Target, a thioredoxin domain-containing protein from the Terrabacteria group: MKIIKISALWCPACLITNKAIDKIKEEQNIEVENLDYDFDEDEVKKYNVGTTLPVLIFMDQDKELFRLIGEKNYEEIMKAVGDVK

Starting minibinder, 73 residues: SEEIEELIEEVMNKFKEATFLLKRKGASKEHKEELLDLFYEFDKAVIDGRASREFLEEMMRRVDRIMEAVANQ

Predicted complex (target, then binder):
């Protein structure tokens, strides 16, 4: 499982999610790819994100399993992962 | 503290300003990467509880230097 995190430097909600993802990355040894909404536009366009940030896209190799949109804490992310399994 | 939280907000506003300037000016890949690396350093310090007043004030100065370099090219 790999997580694509789409965030922006102007996005305070992204700080909350960054903290949660940092914890998950350490605990689960999960790969996280960071894309910046403003500086990685060509890559970000491939995922058809709207204007609400952050966006977390959960990948199995090249397939999107699901995505989370907006501010998420650790517990919300872990619940979403658990519900998919 | 309230002072640190206000400074974090000021740093965030500085990064917002820098993002829009770099986009407007068509900044080089190197300047964009420098700003992103600086934000990573800031974000990690906040997450780890290491963001002192001195650190945050220096962050703002470093963002300003990037903006000056881009504005003057």
């Amino acid at each position: 499982m790999k997580i694509i995190k789409i965030s922006a430097l102007w996005c305070p909600a992204c700080l909350i999610t960054n903290k949660a993802i940092d914890k998950i990355k350490e605990e689960q040894n999960i790969e996280v790819e960071n894309l910046d909404y403003d500086f990685d536009e060509d890559e970000v366009k491939k995922y058809n994100v709207g204007t609400t940030l952050p966006v977390l896209i959960f990948m199995d190799q090249d397939k999107e399993l699901f995505r989370l949109i907006g501010e998420k804490n650790y517990e919300e992310i872990m619940k979403a992962v658990g519900d998919v399994k | 503290s309230e002072e640190i939280e206000e400074l974090i907000e000021e740093v965030m506003n500085k990064f917002k300003e820098a993002t829009f300037l770099l986009k407007r000016k068509g900044a080089s890949k190197e300047h964009k990467e420098e700003l992103l690396d600086l934000f990573y350093e800031f974000d990690k310090a906040v997450i780890d509880g290491r963001a002192s007043r001195e650190f945050l004030e220096e962050m703002m100065r470093r963002v300003d230097r990037i903006m000056e370099a881009v504005a003057n090219q």

The site on the target combined a hydrophobic patch (L9, W10, L15 and F39) with two polar borders, one acidic (D36, D38 and E41) and one along a helix (N18, K19 and D22). The binder covered it with two helices. Helix 1 ran from target L15 past W10 to the acidic border, while helix 2 stretched from target F39 across L9 to the target helix. Both chains started with a phenylalanine at position 39, so it pays to watch which is meant.

All the structures here were computational predictions, and the outcomes came from scoring their interfaces, with nothing measured experimentally. Each design was made from, and compared with, the best one up to that point, called the parent sequence.

## Design 1: K32V

K32V scored above the starting sequence and became the parent. At this helix 2 position, both lysine and valine lay against target F39. Elsewhere, binder M12 gained contact with target C11, and binder K23 with target F39. A compact hydrophobic side chain plausibly suited the aromatic ring better than a long, charged one, though the shifts elsewhere may also have contributed.

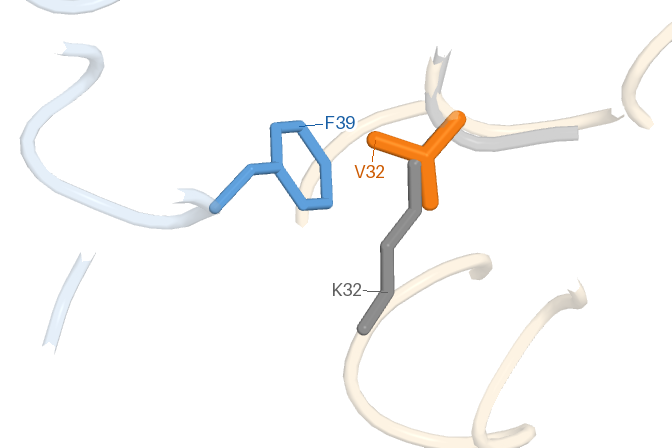
K32V beside target F39, with the old side chain in gray, the new one in orange and the target in blue. Here and below, any dashes link polar atoms that lie close in one sampled model; the text follows the consensus of the predictions, so the two can differ.

## Design 2: L22F+L35I

L22F+L35I left predicted binding about the same, and neither mutation was kept. On helix 1, the new phenylalanine met target F39 as leucine had. On helix 2, isoleucine held on to target L9 but no longer reached target F39. Binder K23 also lost target F39, and binder F39 lost target L15, so the interface apparently tolerated some thinning of its packing.

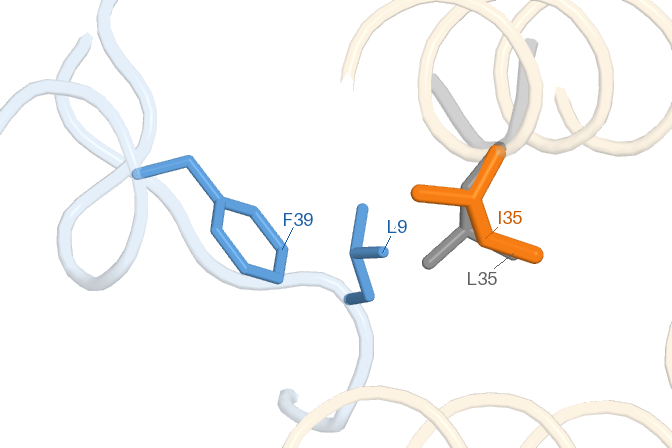
L35I with target L9 and F39.

## Design 3: T19V

With T19V, the design scored level with the parent sequence, which stayed in place. Threonine on helix 1 sat among target W10, D38 and F39, and valine kept those neighbors while adding target L9. The two side chains have nearly the same shape, which suggests that filling this space mattered more than having a hydroxyl group.

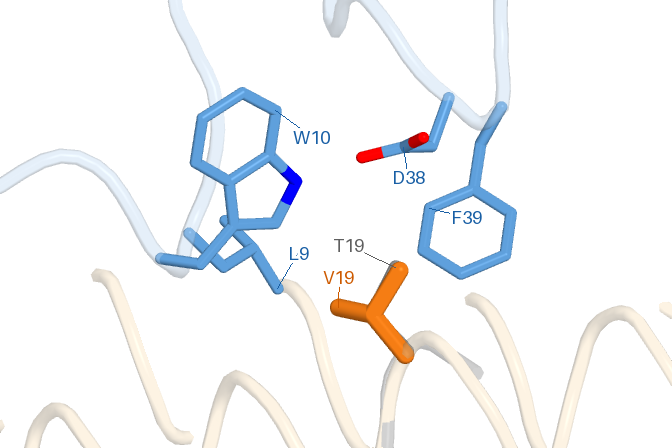
T19V among target L9, W10, D38 and F39.

## Design 4: L36H

L36H gave a predicted loss and was dropped. Leucine on helix 2 touched target L9 and D36. Histidine kept both, reached target F39 and formed a hydrogen bond to target D36, so the contacts alone did not explain the result. One possibility is that the new bond failed to repay the cost of stripping water from the polar groups.

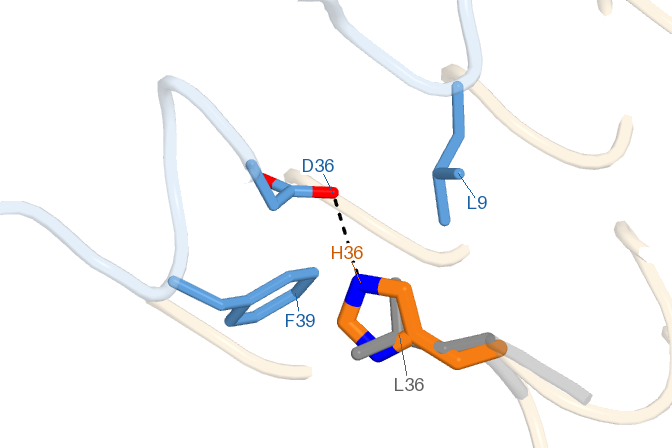
L36H with target L9, D36 and F39.

## Design 5: K16W

Predicted binding was weaker with K16W, so the lysine stayed. Both side chains rested against target W10 from helix 1, and the larger one found no additional partner. Lysine can lay its flexible carbon chain along an aromatic face while leaving its charge in water, and a rigid indole may have fitted that spot less comfortably.

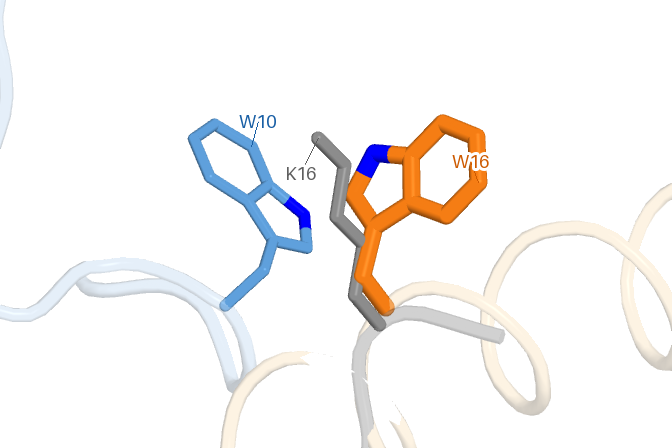
K16W next to target W10.

## Design 6: L22F

On its own, L22F made no appreciable difference to predicted binding and was not kept. Either residue contacted target F39. As in design 2, binder K23 lost target F39 and binder F39 lost target L15, which showed that L22F was enough to cause those shifts. Extra aromatic bulk at this position brought no net benefit.

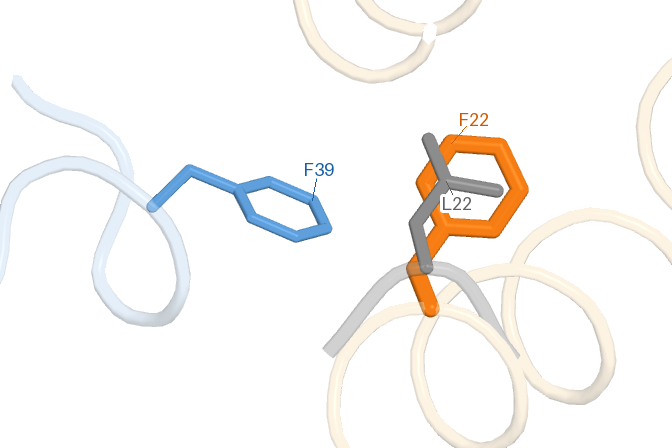
L22F beside target F39.

## Design 7: V32I+K44E

V32I+K44E scored below the parent sequence, and both mutations were discarded. Isoleucine preserved valine's contact with target F39. Further along helix 2, binder K44 had formed a salt bridge with target D22, whereas glutamate found no stable partner. Binder D43 also picked up target L15. Replacing a favorable charge pair with an acid near another acid is the likelier cause, but neither mutation was tested alone.

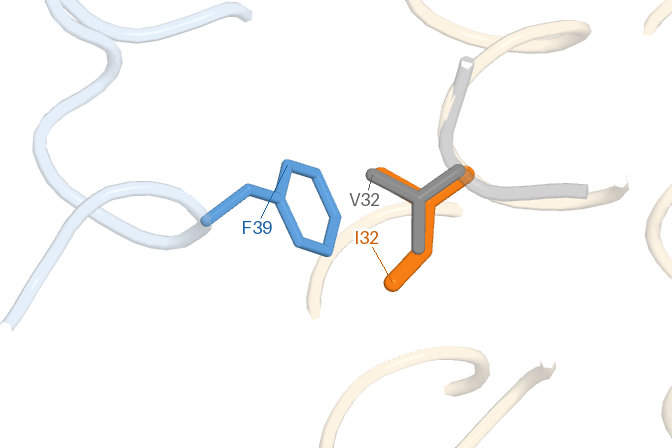
V32I beside target F39.

## Design 8: I47Q

I47Q was predicted to bind more tightly, and it joined K32V in the parent sequence. Isoleucine on helix 2 had leaned against target N18 and K19. Glutamine gave up the N18 contact, stayed alongside K19 and made a hydrogen bond to target D22, while binder D43 gained contact with target L15. This stretch of the target helix is polar, so an amide able to donate a hydrogen bond probably matched it better than a hydrocarbon.

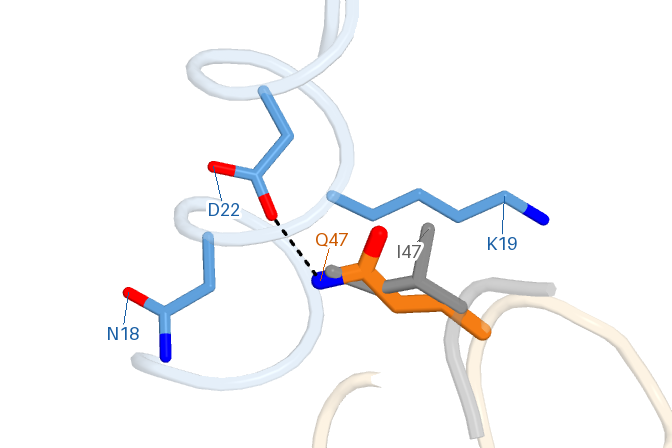
I47Q with target N18, K19 and D22.

## Design 9: F15L

F15L produced neither a predicted gain nor a loss, and the parent kept its phenylalanine. Both residues reached from helix 1 to target L9. That contact seemed to need only a reasonably large hydrophobic partner, with no special role for the ring.

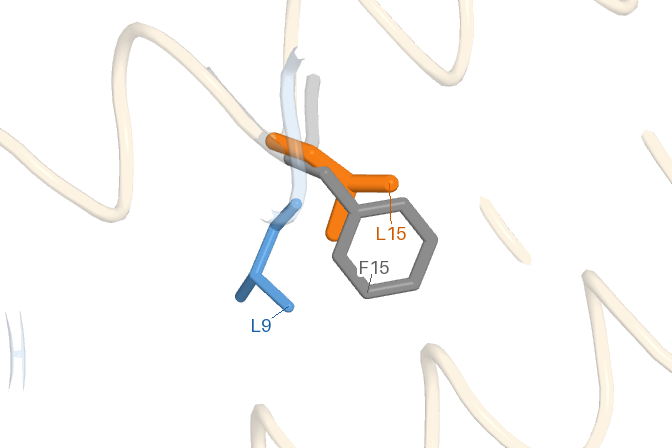
Binder mutation F15L beside target L9.

## Design 10: D43W

D43W scored far below the parent sequence and was rejected. The helix 2 aspartate had touched target L15 and N18, with a hydrogen bond to N18. Tryptophan spread further, onto target K19 and D22, but lost that bond. On helix 1, binder M12 lost target C11 and binder T19 lost target W10. Besides removing a polar interaction, the large ring may have disturbed how the binder sat on the site.

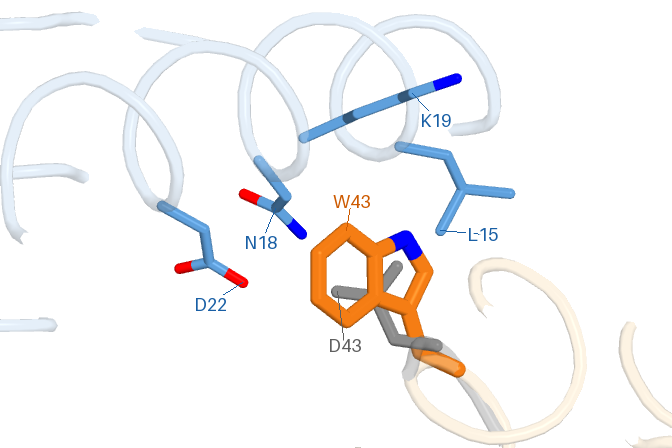
D43W with target L15, N18, K19 and D22.

## Design 11: K23R+D43M

K23R+D43M brought a large predicted loss, leaving the parent unchanged. Arginine on helix 1 kept the salt bridges to target D38 and E41 and added a hydrogen bond to the D38 backbone. Methionine still touched target L15 and N18, but without aspartate's hydrogen bond.

Elsewhere, binder Q47 bonded to target N18 and binder L36 reached target F39, while binder T19 again lost target W10. The resemblance to design 10 cast suspicion on D43M, although this pair could not separate the two mutations.

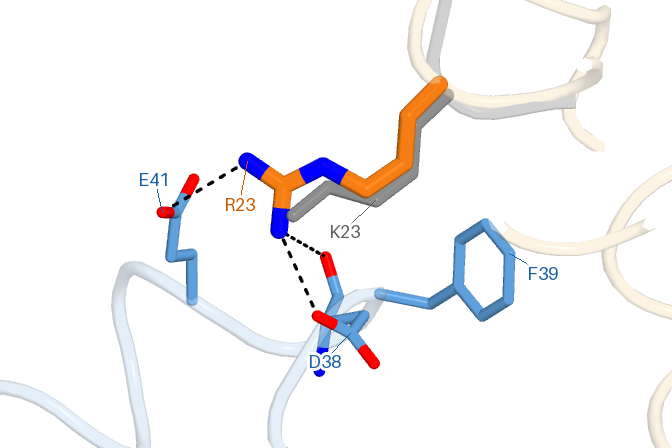
K23R with target D38, F39 and E41.

## Design 12: L35A+F39M

Predicted binding was much weaker with L35A+F39M, and the pair was dropped. Binder L35 had bridged target L9 and F39, whereas alanine only grazed L9. Methionine at binder position 39, a turn further along helix 2, kept the ring's partners, target L9 and L15. A gap left by alanine could account for the loss, but so might exchanging a rigid ring for a flexible chain.

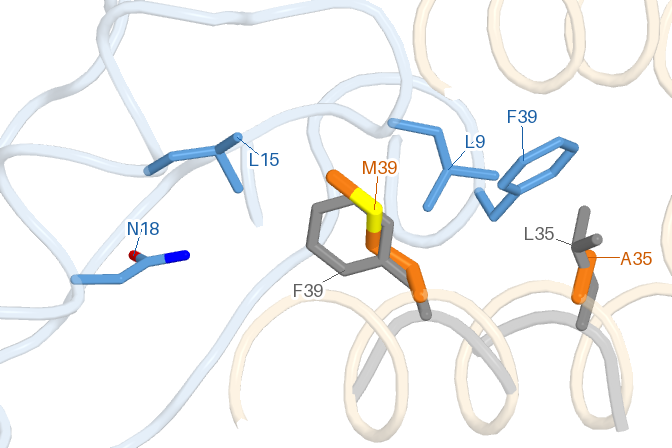
Binder mutations L35A+F39M with target L9, L15, N18 and F39.

## Design 13: D43G

D43G was predicted to bind more weakly, so the aspartate remained. Glycine lost the hydrogen bond to target N18 and only brushed target L15. Binder Q47 lost its bond to target D22, and binder T19 lost target W10. Large, flexible and minimal replacements had now all removed this position's bond to N18 in designs that scored lower, suggesting that the bond helped seat the binder. Glycine's poor helix propensity may have added a cost.

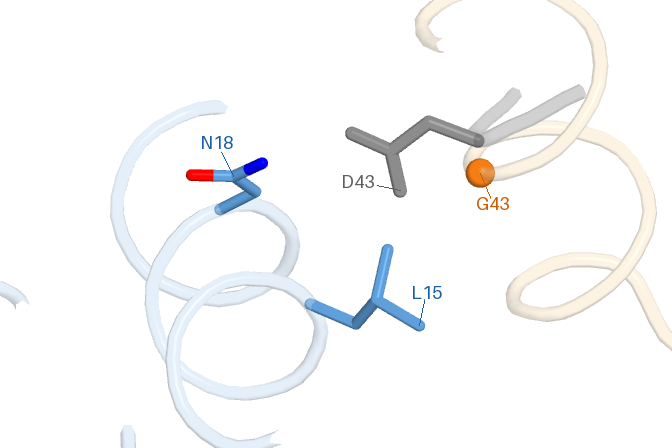
D43G with target L15 and N18.

## Design 14: M12Y

M12Y scored far below the parent sequence and was not carried forward. From helix 1, methionine had nestled among target W10, C11, P12 and L15. Tyrosine retained only P12, and binder D43 also lost target L15. A flat, rigid ring with a polar tip probably could not follow this contoured, largely nonpolar surface.

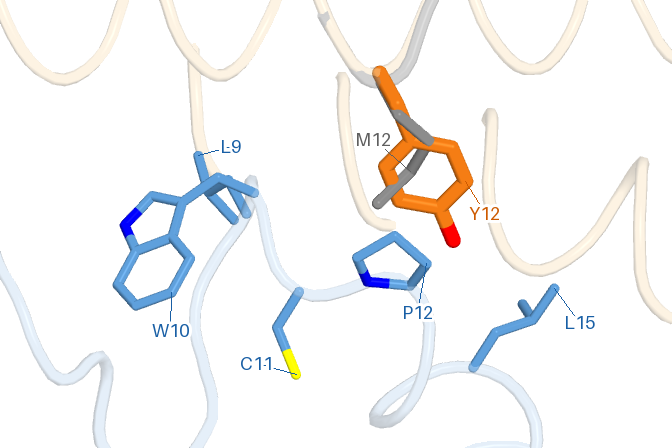
M12Y with target L9, W10, C11, P12 and L15.

## Design 15: M12L+F39Y

M12L+F39Y gave a predicted gain, and both mutations entered the parent sequence. Leucine kept contact with target W10, P12 and L15, giving up only C11. Tyrosine at binder position 39 still covered target L9 and L15 and added a hydrogen bond to target N18. Leucine may have filled its space with less flexibility to lose than methionine, and tyrosine suited the boundary between nonpolar and polar surface. This design alone could not assign the credit.

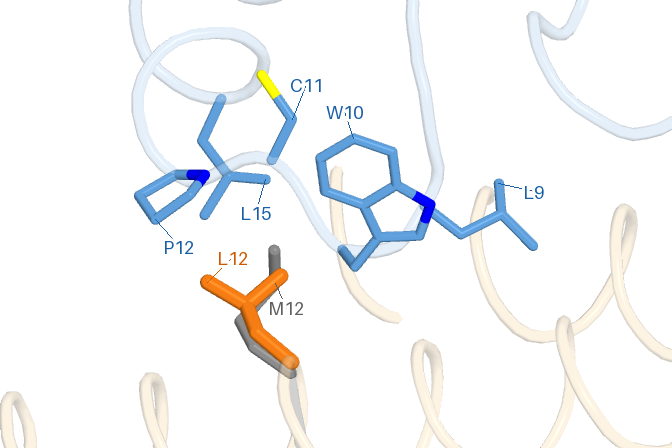
M12L with target L9, W10, C11, P12 and L15.

## Design 16: K23R

K23R alone scored about the same as the parent sequence, so lysine was retained. Arginine gained a hydrogen bond to the backbone of target D38 and kept the salt bridge to target E41, but lost the one to D38, apparently an even trade. Although the parent had changed since design 11, this result strengthened the case that D43M caused that earlier loss.

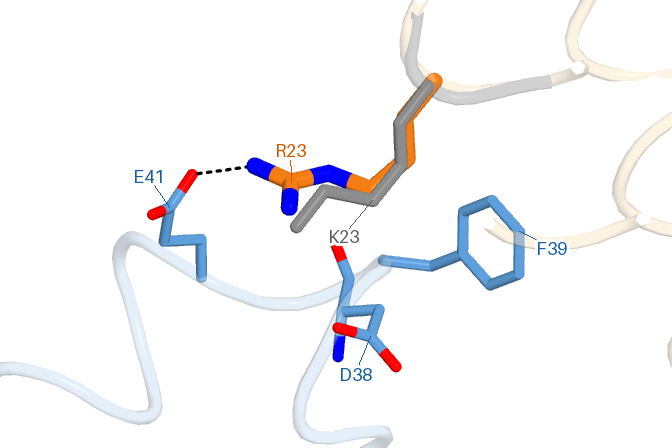
K23R beside target D38, F39 and E41.

## Design 17: L22T

Predicted binding was essentially unchanged by L22T, which was not adopted. Threonine still reached target F39, a contact that binder L36 gained and binder K23 lost. With both a large aromatic and a small polar residue tolerated, binder position 22 looked like a permissive edge of the interface.

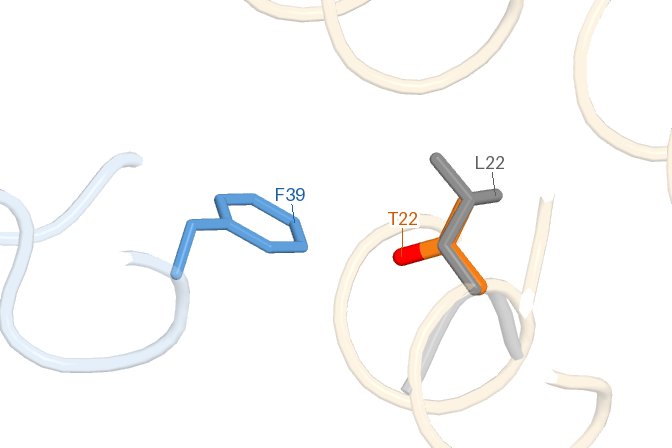
L22T next to target F39.

## Design 18: L22Q+Y39F

L22Q+Y39F scored on a par with the parent sequence and did not replace it. Glutamine maintained the contact with target F39, though binder K23 lost its own. Restoring phenylalanine at binder position 39 removed the hydrogen bond to target N18 while preserving contact with target L9 and L15. The hydroxyl therefore seemed dispensable, pointing toward M12L as the source of the gain in design 15, unless L22Q masked a loss here.

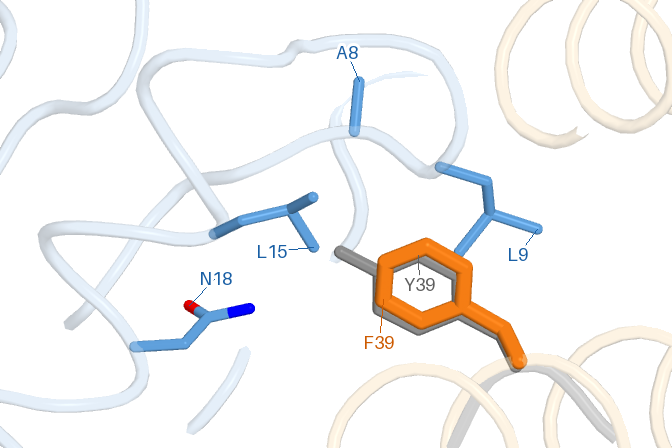
Binder mutation Y39F with target A8, L9, L15 and N18.

## Design 19: L36K

L36K left predicted binding about where it was, and the leucine stayed. Lysine gave up target L9, touched target D36 and F39, and formed a salt bridge with target D40. This binder position lay between hydrophobic and acidic surface, and one kind of interaction may have offset the other. Histidine, being shorter, stiffer and mostly uncharged, may have been unable to make that trade in design 4.

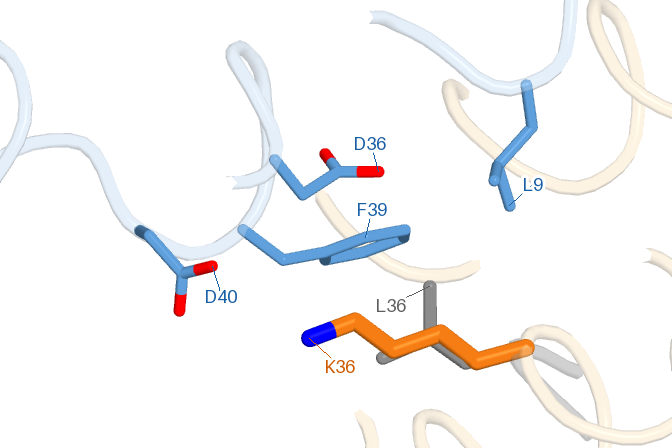
L36K with target L9, D36, F39 and D40.

## The resulting binder

The best sequence overall was design 15, carrying M12L+K32V+F39Y+I47Q: SEEIEELIEEVLNKFKEATFLLKRKGASKEHVEELLDLYYEFDKAVQDGRASREFLEEMMRRVDRIMEAVANQ

It scored far above the starting sequence, and its interface was predicted with confidence.

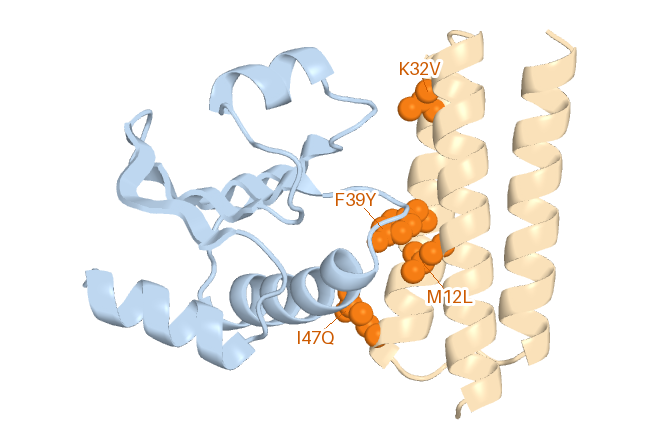
The final complex, with the target in pale blue, the binder in pale orange and the side chains that differ from the start as orange spheres.

The predictions favored a binder that covered the target's hydrophobic patch with closely fitting side chains. Binder position 12 did best with an aliphatic residue such as leucine against target W10, P12 and L15, and position 32 preferred valine to lysine against target F39. Binder F15, L35 and an aromatic ring at 39 covered target L9, with leucine acceptable at 15 and either phenylalanine or tyrosine at 39. Beside target W10, the binder was well served by lysine at 16 and threonine or valine at 19.

At the borders, the predictions favored matched polar partners: binder D43 for target N18, binder Q47 for target D22, and lysine or arginine at binder position 23 for target D38 and E41. Binder position 22 accepted every residue tried, and position 36 took leucine or lysine.

The predictions argued against bulky aromatics at binder positions 12, 16 and 43, histidine at 36, and every tested replacement of D43. Shrinking binder L35 to alanine and making position 44 acidic also looked risky, though each was seen only alongside another mutation. Extra contacts alone were a poor guide, since some designs touched more of the target and still scored lower.